# A minibinder against a DUF3303 domain-containing protein

The target is a DUF3303 domain-containing protein from unclassified Nitrospirota.

Target sequence: MSYLIETPHNEAECLRALDEQLAKGTEVLNNFYYGCKTGDHTGYAIVDVESEGQAKKLVPDFLLDKSIITEVSRFTPEMIRSFHQKAA

Starting binder sequence: SEEVEELRLLPEAIQAAIELMAQPDSPEAERDIVALIVYITSELEGPDDKEALIQAVIPFRKAWAKDAASRRRLRQRYRDLRDAVVARLEAAQ

Modelled complex:
């Protein structure tokens, strides 16, 4: 399963976020894209894991409640039609 | 053929994103929009270009945090994209 992880945070939290990410492992850190240099302090990653719960384990603990995890997958016609129904 | 049918799904996915962008805000609608943006981008840029997928989500988040004019501009970009994809599919027939 592929998940998009978004970890909103502010400038004051950047070093802590990087430290906690590194503590989870160098491979985990390398999966995240950070926009701190451009003023966007959200970390982004697309990860292949077995469940949403596994994706949550890759997020710094103090950011988890602010984080957005979205399953990203190939869509079927039925799934796309269901989005249209929600919009109606 | 199946390949042509799959490509025709792309304008429908773009249209669904446009319609959800016009709905009242909700976490569920925003997650659905994000999932659709990733799907659309993966079909256009390839599923393995994770940076391209992430870079497509960022404009949505910026527009949604900013103002109604930014949201309208983003919806218009997706309408233009839908029309361009439809034109390419029609030219391929």
């Amino acid at each position: 399963m592929s998940y998009l992880i978004e970890t909103p945070h502010n400038e004051a939290e950047c070093l802590r976020a990087l430290d906690e990410q590194l503590a989870k492992g160098t491979e985990v850190l390398n999966n995240f894209y950070y926009g701190c240099k451009t003023g966007d302090h959200t970390g982004y990653a697309i990860v292949d894991v077995e469940s949403e719960g596994q994706a949550k384990k890759l997020v710094p603990d103090f950011l988890l409640d602010k984080s957005i995890i979205t399953e990203v997958s190939r869509f079927t016609p039925e799934m796309i039609r269901s989005f249209h129904q929600k919009a109606a | 053929s199946e390949e042509v049918e799959e490509l025709r799904l792309l304008p429908e996915a773009i249209q669904a994103a446009i319609e959800l962008m016009a709905q009242p805000d909700s976490p569920e609608a925003e997650r659905d929009i994000v999932a659709l943006i990733v799907y659309i981008t993966s079909e256009l840029e390839g599923p393995d270009d994770k940076e391209a997928l992430i870079q497509a989500v960022i404009p949505f988040r910026k527009a949604w945090a900013k103002d109604a004019a930014s949201r309208r501009r983003l919806r218009q970009r997706y309408r233009d994209l839908r029309d361009a994809v439809v034109a390419r599919l029609e030219a391929a027939q």

All structures and binding effects described here were computed, not measured.

## 1. Gln23Leu, Ile58Arg, Leu89Ala

Swapping Gln23Leu, Ile58Arg and Leu89Ala into the binder left predicted affinity about level with the parent sequence, here the starting design. Leu23, in a loop, still touched target Ala87 but lost glutamine's hydrogen bond to its backbone. Arg58, in helix 3, stayed against target Tyr44 and added a salt bridge to Asp40. Position 89 made no lasting contact. The swaps were not kept.

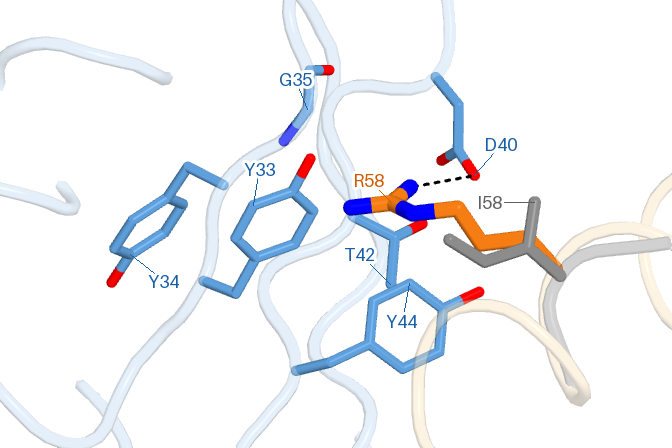
Ile58Arg near target Asp40 and Tyr44, with the old side chain gray, the new one orange and target residues blue. Throughout, dashed lines are the polar contacts of just the one model drawn; the description keeps to bonds found in a majority of the models.

## 2. Glu12Asp, Glu30Pro, Ala92Leu

The calculation barely distinguished the Glu12Asp, Glu30Pro, Ala92Leu mutant from the parent sequence, which stayed. In helix 1, Asp12 preserved the backbone hydrogen bond to target His84. Positions 30 and 92 engaged the target neither before nor after.

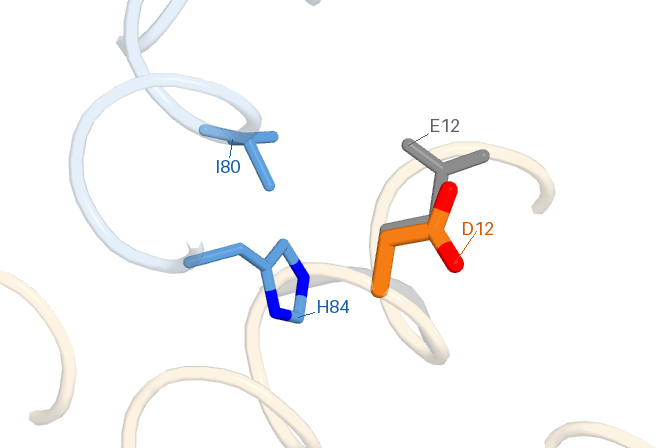
Glu12Asp beside target Ile80 and His84.

## 3. Ala16Asp, Gln23Asn, Ile54Ala

With Ala16Asp, Gln23Asn and Ile54Ala, predicted affinity fell sharply, and no reliable complex emerged. Ala16 had rested against target His84, Gln23 had reached Ala87, and Ile54 had covered Tyr33, Tyr44 and Ile46. Crowding a charge into the first site or stripping hydrophobic surface from the last could be responsible.

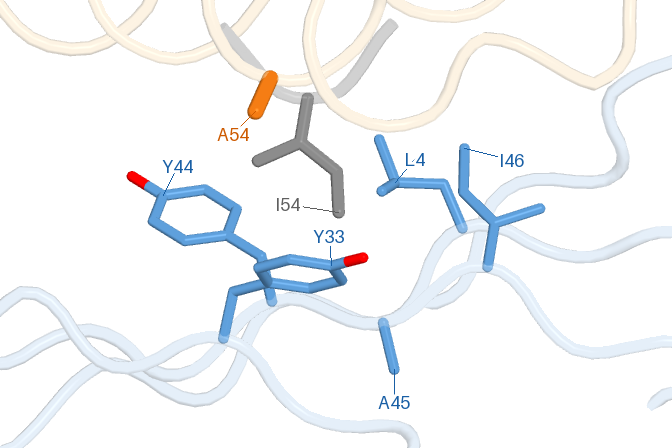
Ile54Ala overlaid on the parent pose, near target Tyr33, Tyr44 and Ile46.

## 4. Glu12Asp

Glu12Asp alone made essentially no difference to predicted affinity and was not retained. The hydrogen bond to target His84 persisted, as suits a backbone interaction that need not depend on side-chain length.

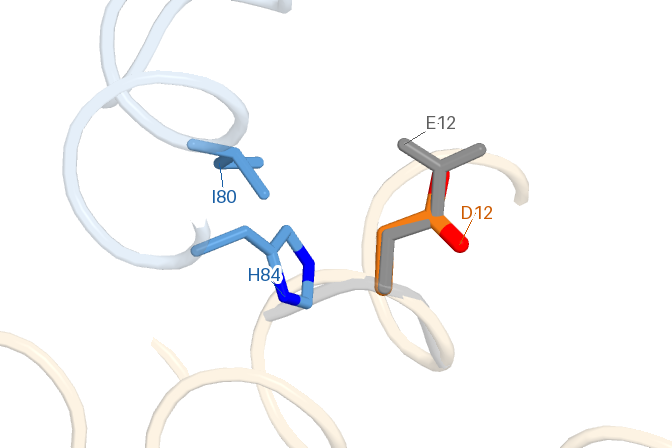
Glu12Asp with target Ile80 and His84.

## 5. Leu9Asn, Gln23Leu, Ala56Gly

The mutant carrying Leu9Asn, Gln23Leu and Ala56Gly came out ahead in the prediction and became the parent sequence. Asn9 touched target Pro77 and Ile80 as leucine had, Leu23 traded a hydrogen bond for purely nonpolar contact with Ala87, and position 56 remained off the interface. Elsewhere, binder Val38 and Asp49 gained contact with target Ile46, while Lys50 lost its hydrogen bond there. No single swap can be credited.

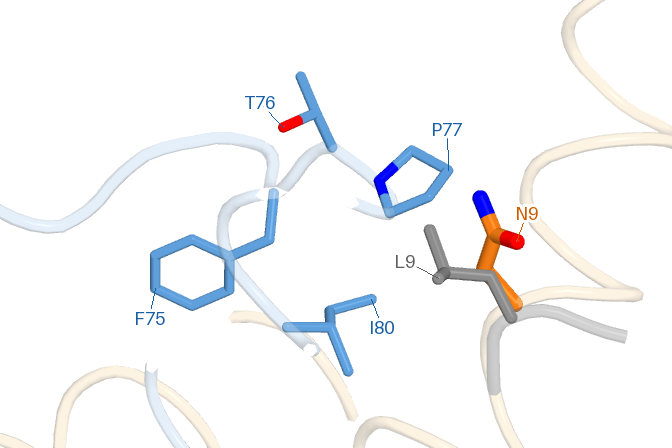
Leu9Asn beside target Pro77 and Ile80.

## 6. Ala35Val

Ala35Val raised predicted affinity and was carried forward. In helix 2, alanine had reached only target Phe75, whereas valine also met Val72 and Phe83. Its two extra methyl groups probably filled spare room in this hydrophobic patch.

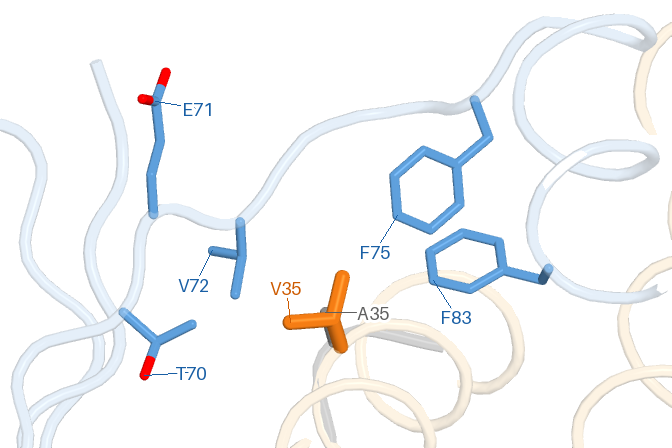
Ala35Val among target Val72, Phe75 and Phe83.

## 7. Leu20Tyr, Leu23Tyr, Arg31Glu

Together, Leu20Tyr, Leu23Tyr and Arg31Glu were strongly disfavored by the calculation, which found no dependable binding arrangement. Leu20 had nestled against target Phe83, Lys86 and Ala87, with Leu23 also at Ala87. Two aromatic rings may have been too bulky there, although the charge reversal beside target Thr70 could also have mattered.

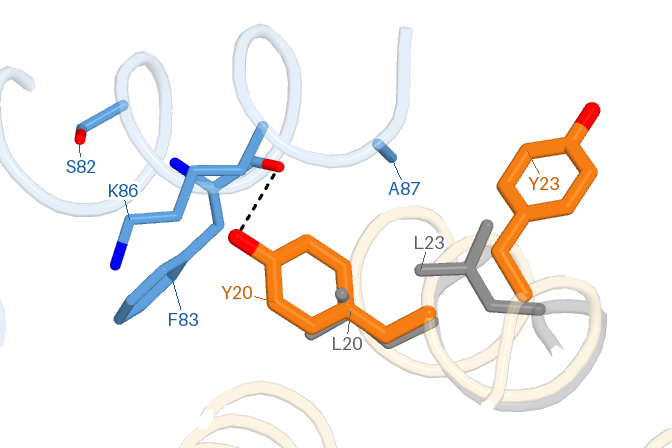
Leu20Tyr and Leu23Tyr near target Phe83, Lys86 and Ala87.

## 8. Glu12Leu, Ala16Ser, Tyr39Lys

Glu12Leu, Ala16Ser and Tyr39Lys gave a much poorer predicted binder whose placement was uncertain. Glu12 and Ala16 had both engaged target His84, and leucine cannot supply glutamate's side-chain hydrogen bond. Tyr39 had lain against target Arg74 and Phe75, where lysine would replace an aromatic face with a potentially repulsive positive charge.

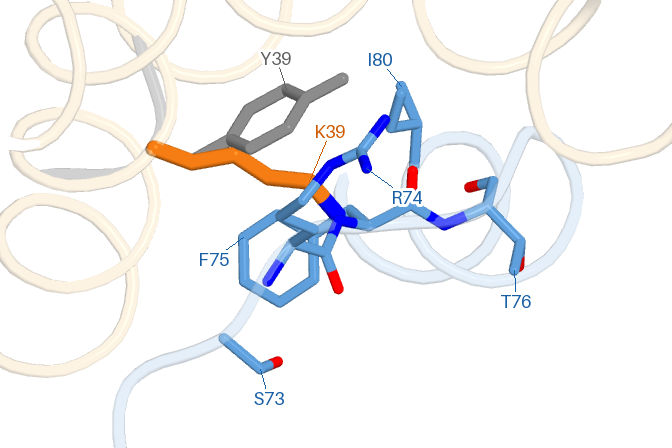
Tyr39Lys superposed on the parent pose, near target Arg74 and Phe75.

## 9. Ile58Arg

On its own, Ile58Arg lowered predicted affinity. Isoleucine had touched target Tyr33 and Tyr44; arginine kept Tyr44 and bridged to Asp40, while contacts around Ile46 rearranged. An exposed salt bridge competes with water and may not have repaid these changes. In mutant 1, other swaps or the different parent may have masked the cost.

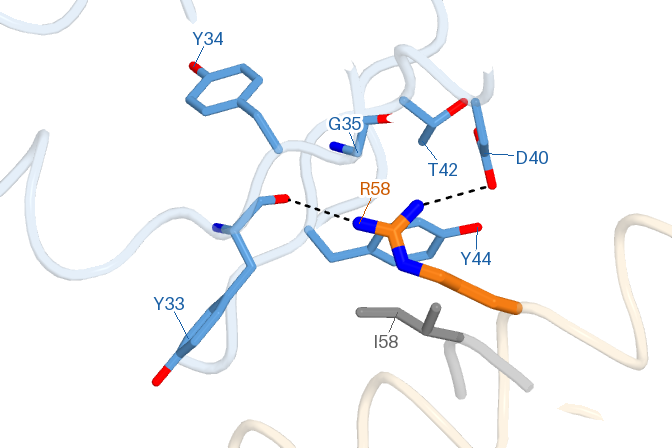
Ile58Arg among target Tyr33, Asp40 and Tyr44.

## 10. Val38Trp, Lys50Trp, Ile54Tyr

The Val38Trp, Lys50Trp, Ile54Tyr mutant was expected to be a far weaker binder and could not be docked convincingly. Val38 had fitted against target Ile46 and Val72, Lys50 and Ile54 had met Tyr33, and Lys50 had hydrogen-bonded to the Asn30 backbone. Three large rings plausibly overfilled this surface.

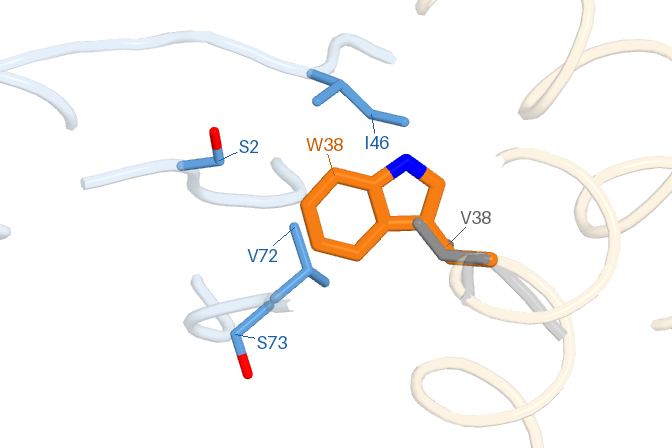
Val38Trp placed on the parent pose, near target Ile46 and Val72.

## 11. Ala13Met, Arg31Leu, Arg61Met

After Ala13Met, Arg31Leu and Arg61Met, predicted affinity dropped steeply, leaving no trustworthy model of the complex. Ala13 had adjoined target Ile80, and Arg31 had touched Thr70. Arg61 had leaned on target Tyr44 and paired with Glu6. Methionine cannot form that salt bridge, one possible cause alongside added bulk at position 13.

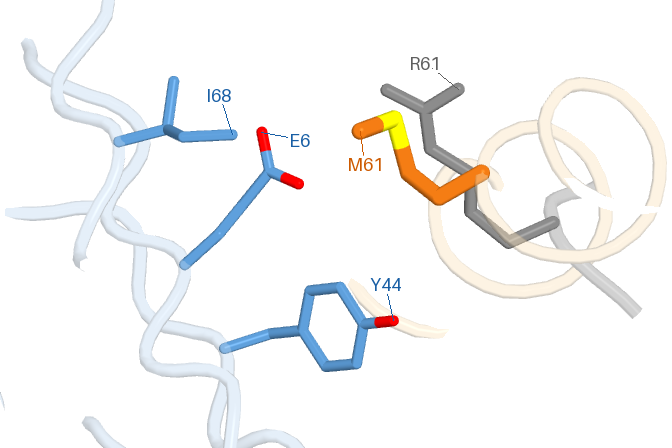
Arg61Met near target Glu6 and Tyr44.

## 12. Asp67Gly

Asp67Gly came out behind in the prediction. Neither residue at this loop position made steady contact with the target, although binder Lys50 lost its hydrogen bond to target Asn30 and Val34 gained contact with Leu4. The contacts offer no clear explanation; glycine may have loosened the loop.

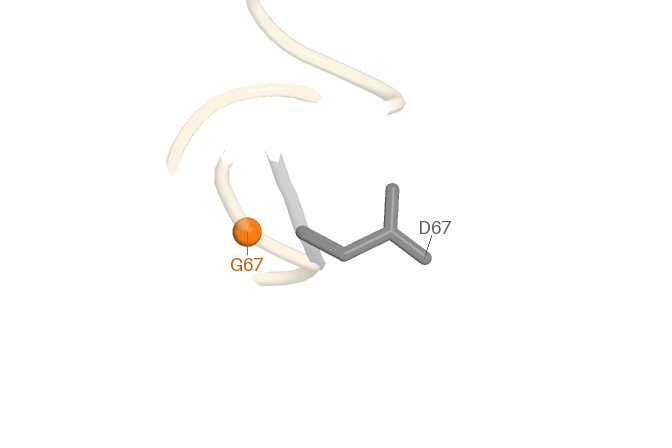
Asp67Gly, with no target residue near enough to draw.

## 13. Glu12Asp, Leu53Ser, Lys66Glu

The calculation favored Glu12Asp, Leu53Ser and Lys66Glu, and this mutant became the parent sequence. Asp12 kept its hydrogen bonding to target His84 and settled against both His84 and Ile80. Ser53 gave up leucine's hold on target Tyr44, Ala45 and Ile46, only grazing the last, while nearby Lys50 gained a salt bridge to target Asp48. Position 66 stayed clear of the target. Since Glu12Asp alone had been neutral in an earlier parent, the gain may have depended on the combination.

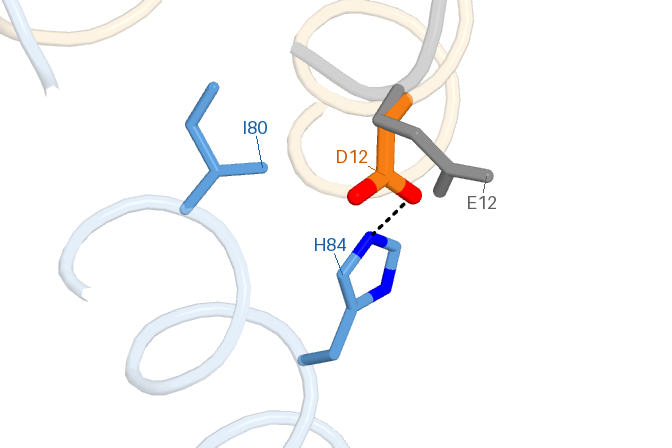
Glu12Asp next to target Ile80 and His84.

## 14. Glu19Asp, Leu23Tyr, Ile54Leu

Predicted affinity fell markedly with Glu19Asp, Leu23Tyr and Ile54Leu. Tyr23 and Leu54 kept their predecessors' partners, but the shorter Asp19 lost the hydrogen bond to target His84. Binder Asp12 also lost much of its grip on that histidine, suggesting that helix 1 was less well anchored.

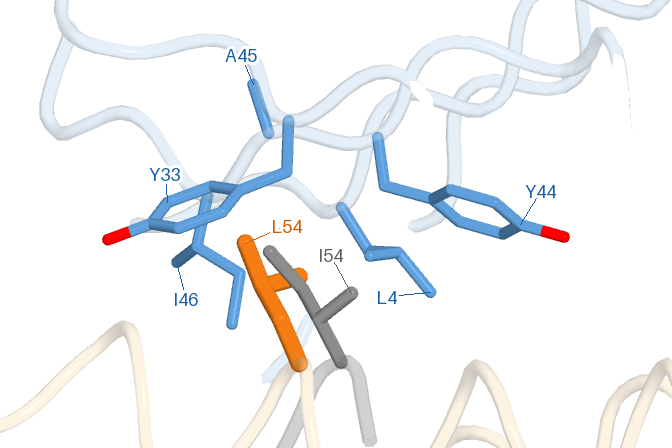
Ile54Leu among target Tyr33, Tyr44, Ala45 and Ile46.

## 15. Ile58Thr

Ile58Thr yielded a poorer predicted binder. The smaller, more polar threonine touched target Asp40 instead of Tyr44. Taken with the arginine swap, this suggested that a nonpolar side chain suited the site beside the tyrosine ring.

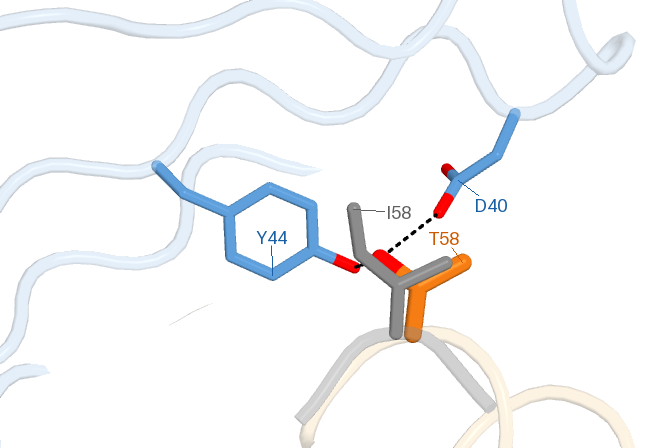
Ile58Thr near target Asp40 and Tyr44.

## 16. Arg31Ser, Asp32Phe, Glu43Asp

Combining Arg31Ser, Asp32Phe and Glu43Asp put the mutant far behind in the prediction. Ser31 scarcely reached target Thr70. Phe32 kept contact with target Phe83 but forfeited the salt bridge to Lys86, and the shortened Asp43 no longer paired with Arg74. Losing both charge pairs along helix 2 probably contributed, as may a loosening of Asp12 from target His84.

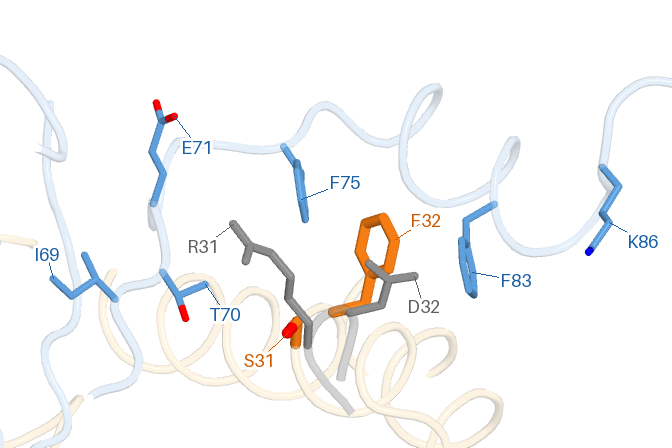
Asp32Phe and Arg31Ser near target Thr70, Phe83 and Lys86.

## 17. Ala16His, Leu20Asp, Glu43Phe

Ala16His, Leu20Asp and Glu43Phe produced a much weaker predicted binder that sat differently on the target. His16 no longer met target His84, and Asp20 left the Phe83, Lys86 and Ala87 patch. Phe43 exchanged the salt bridge to target Arg74 for contact with Phe75. Bulk and charge at formerly nonpolar positions may have dislodged helix 1.

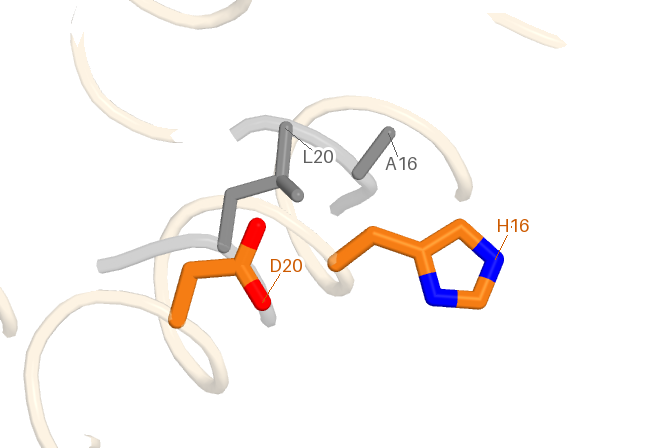
Leu20Asp and Ala16His, with the old binder laid onto the new pose and no target residue within drawing range.

## 18. Asn9Leu, Glu19Arg, Val35Arg

The Asn9Leu, Glu19Arg, Val35Arg mutant was heavily disfavored by the calculation. Leu9 lost touch with target Pro77 and Ile80, and Arg19 with His84. Arg35 met target Thr70 instead of Phe75 and Phe83, probably because a long, charged side chain fitted that hydrophobic patch poorly. Leucine had reached its partners in the starting design, so its detachment here was likely secondary.

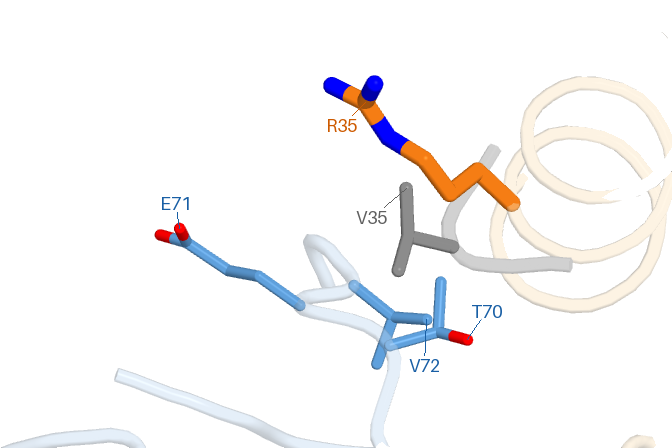
Val35Arg near target Thr70, Glu71 and Val72, with the old binder laid onto the new pose.

## The final design and what the target favors

Mutant 13 was the best overall and was expected to be a far stronger binder than the starting design, with a confidently modelled interface. It carried Leu9Asn, Glu12Asp, Gln23Leu, Ala35Val, Leu53Ser, Ala56Gly and Lys66Glu.

Final binder sequence: SEEVEELRNLPDAIQAAIELMALPDSPEAERDIVVLIVYITSELEGPDDKEASIQGVIPFRKAWAEDAASRRRLRQRYRDLRDAVVARLEAAQ

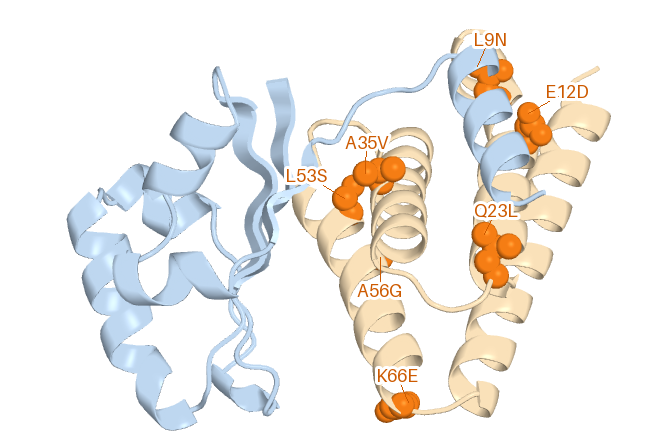
The final complex, with the target pale blue, the binder pale orange and side chains that differ from the start as orange spheres.

The predictions favored compact hydrophobic side chains against the target's nonpolar patches. Single swaps gave the clearest evidence: binder Val35 at target Phe75 and Phe83, and Ile58 at Tyr44. Combined swaps, less decisively, supported Leu20 against target Phe83, Tyr39 against Arg74 and Phe75, and Ile54 across Tyr33, Tyr44 and Ile46.

Around target His84, the favored arrangement was a small residue at binder position 16 between acidic hydrogen-bonding partners, aspartate or glutamate at 12 and glutamate at 19. Complementary charges completed the interface: binder Asp32, Glu43, Lys50 and Arg61 paired with target Lys86, Arg74, Asp48 and Glu6, respectively.

The calculation disfavored mutants that crowded large rings into close-fitting sites, put charges on hydrophobic patches, or shortened Glu19 or Glu43 until their partners were out of reach.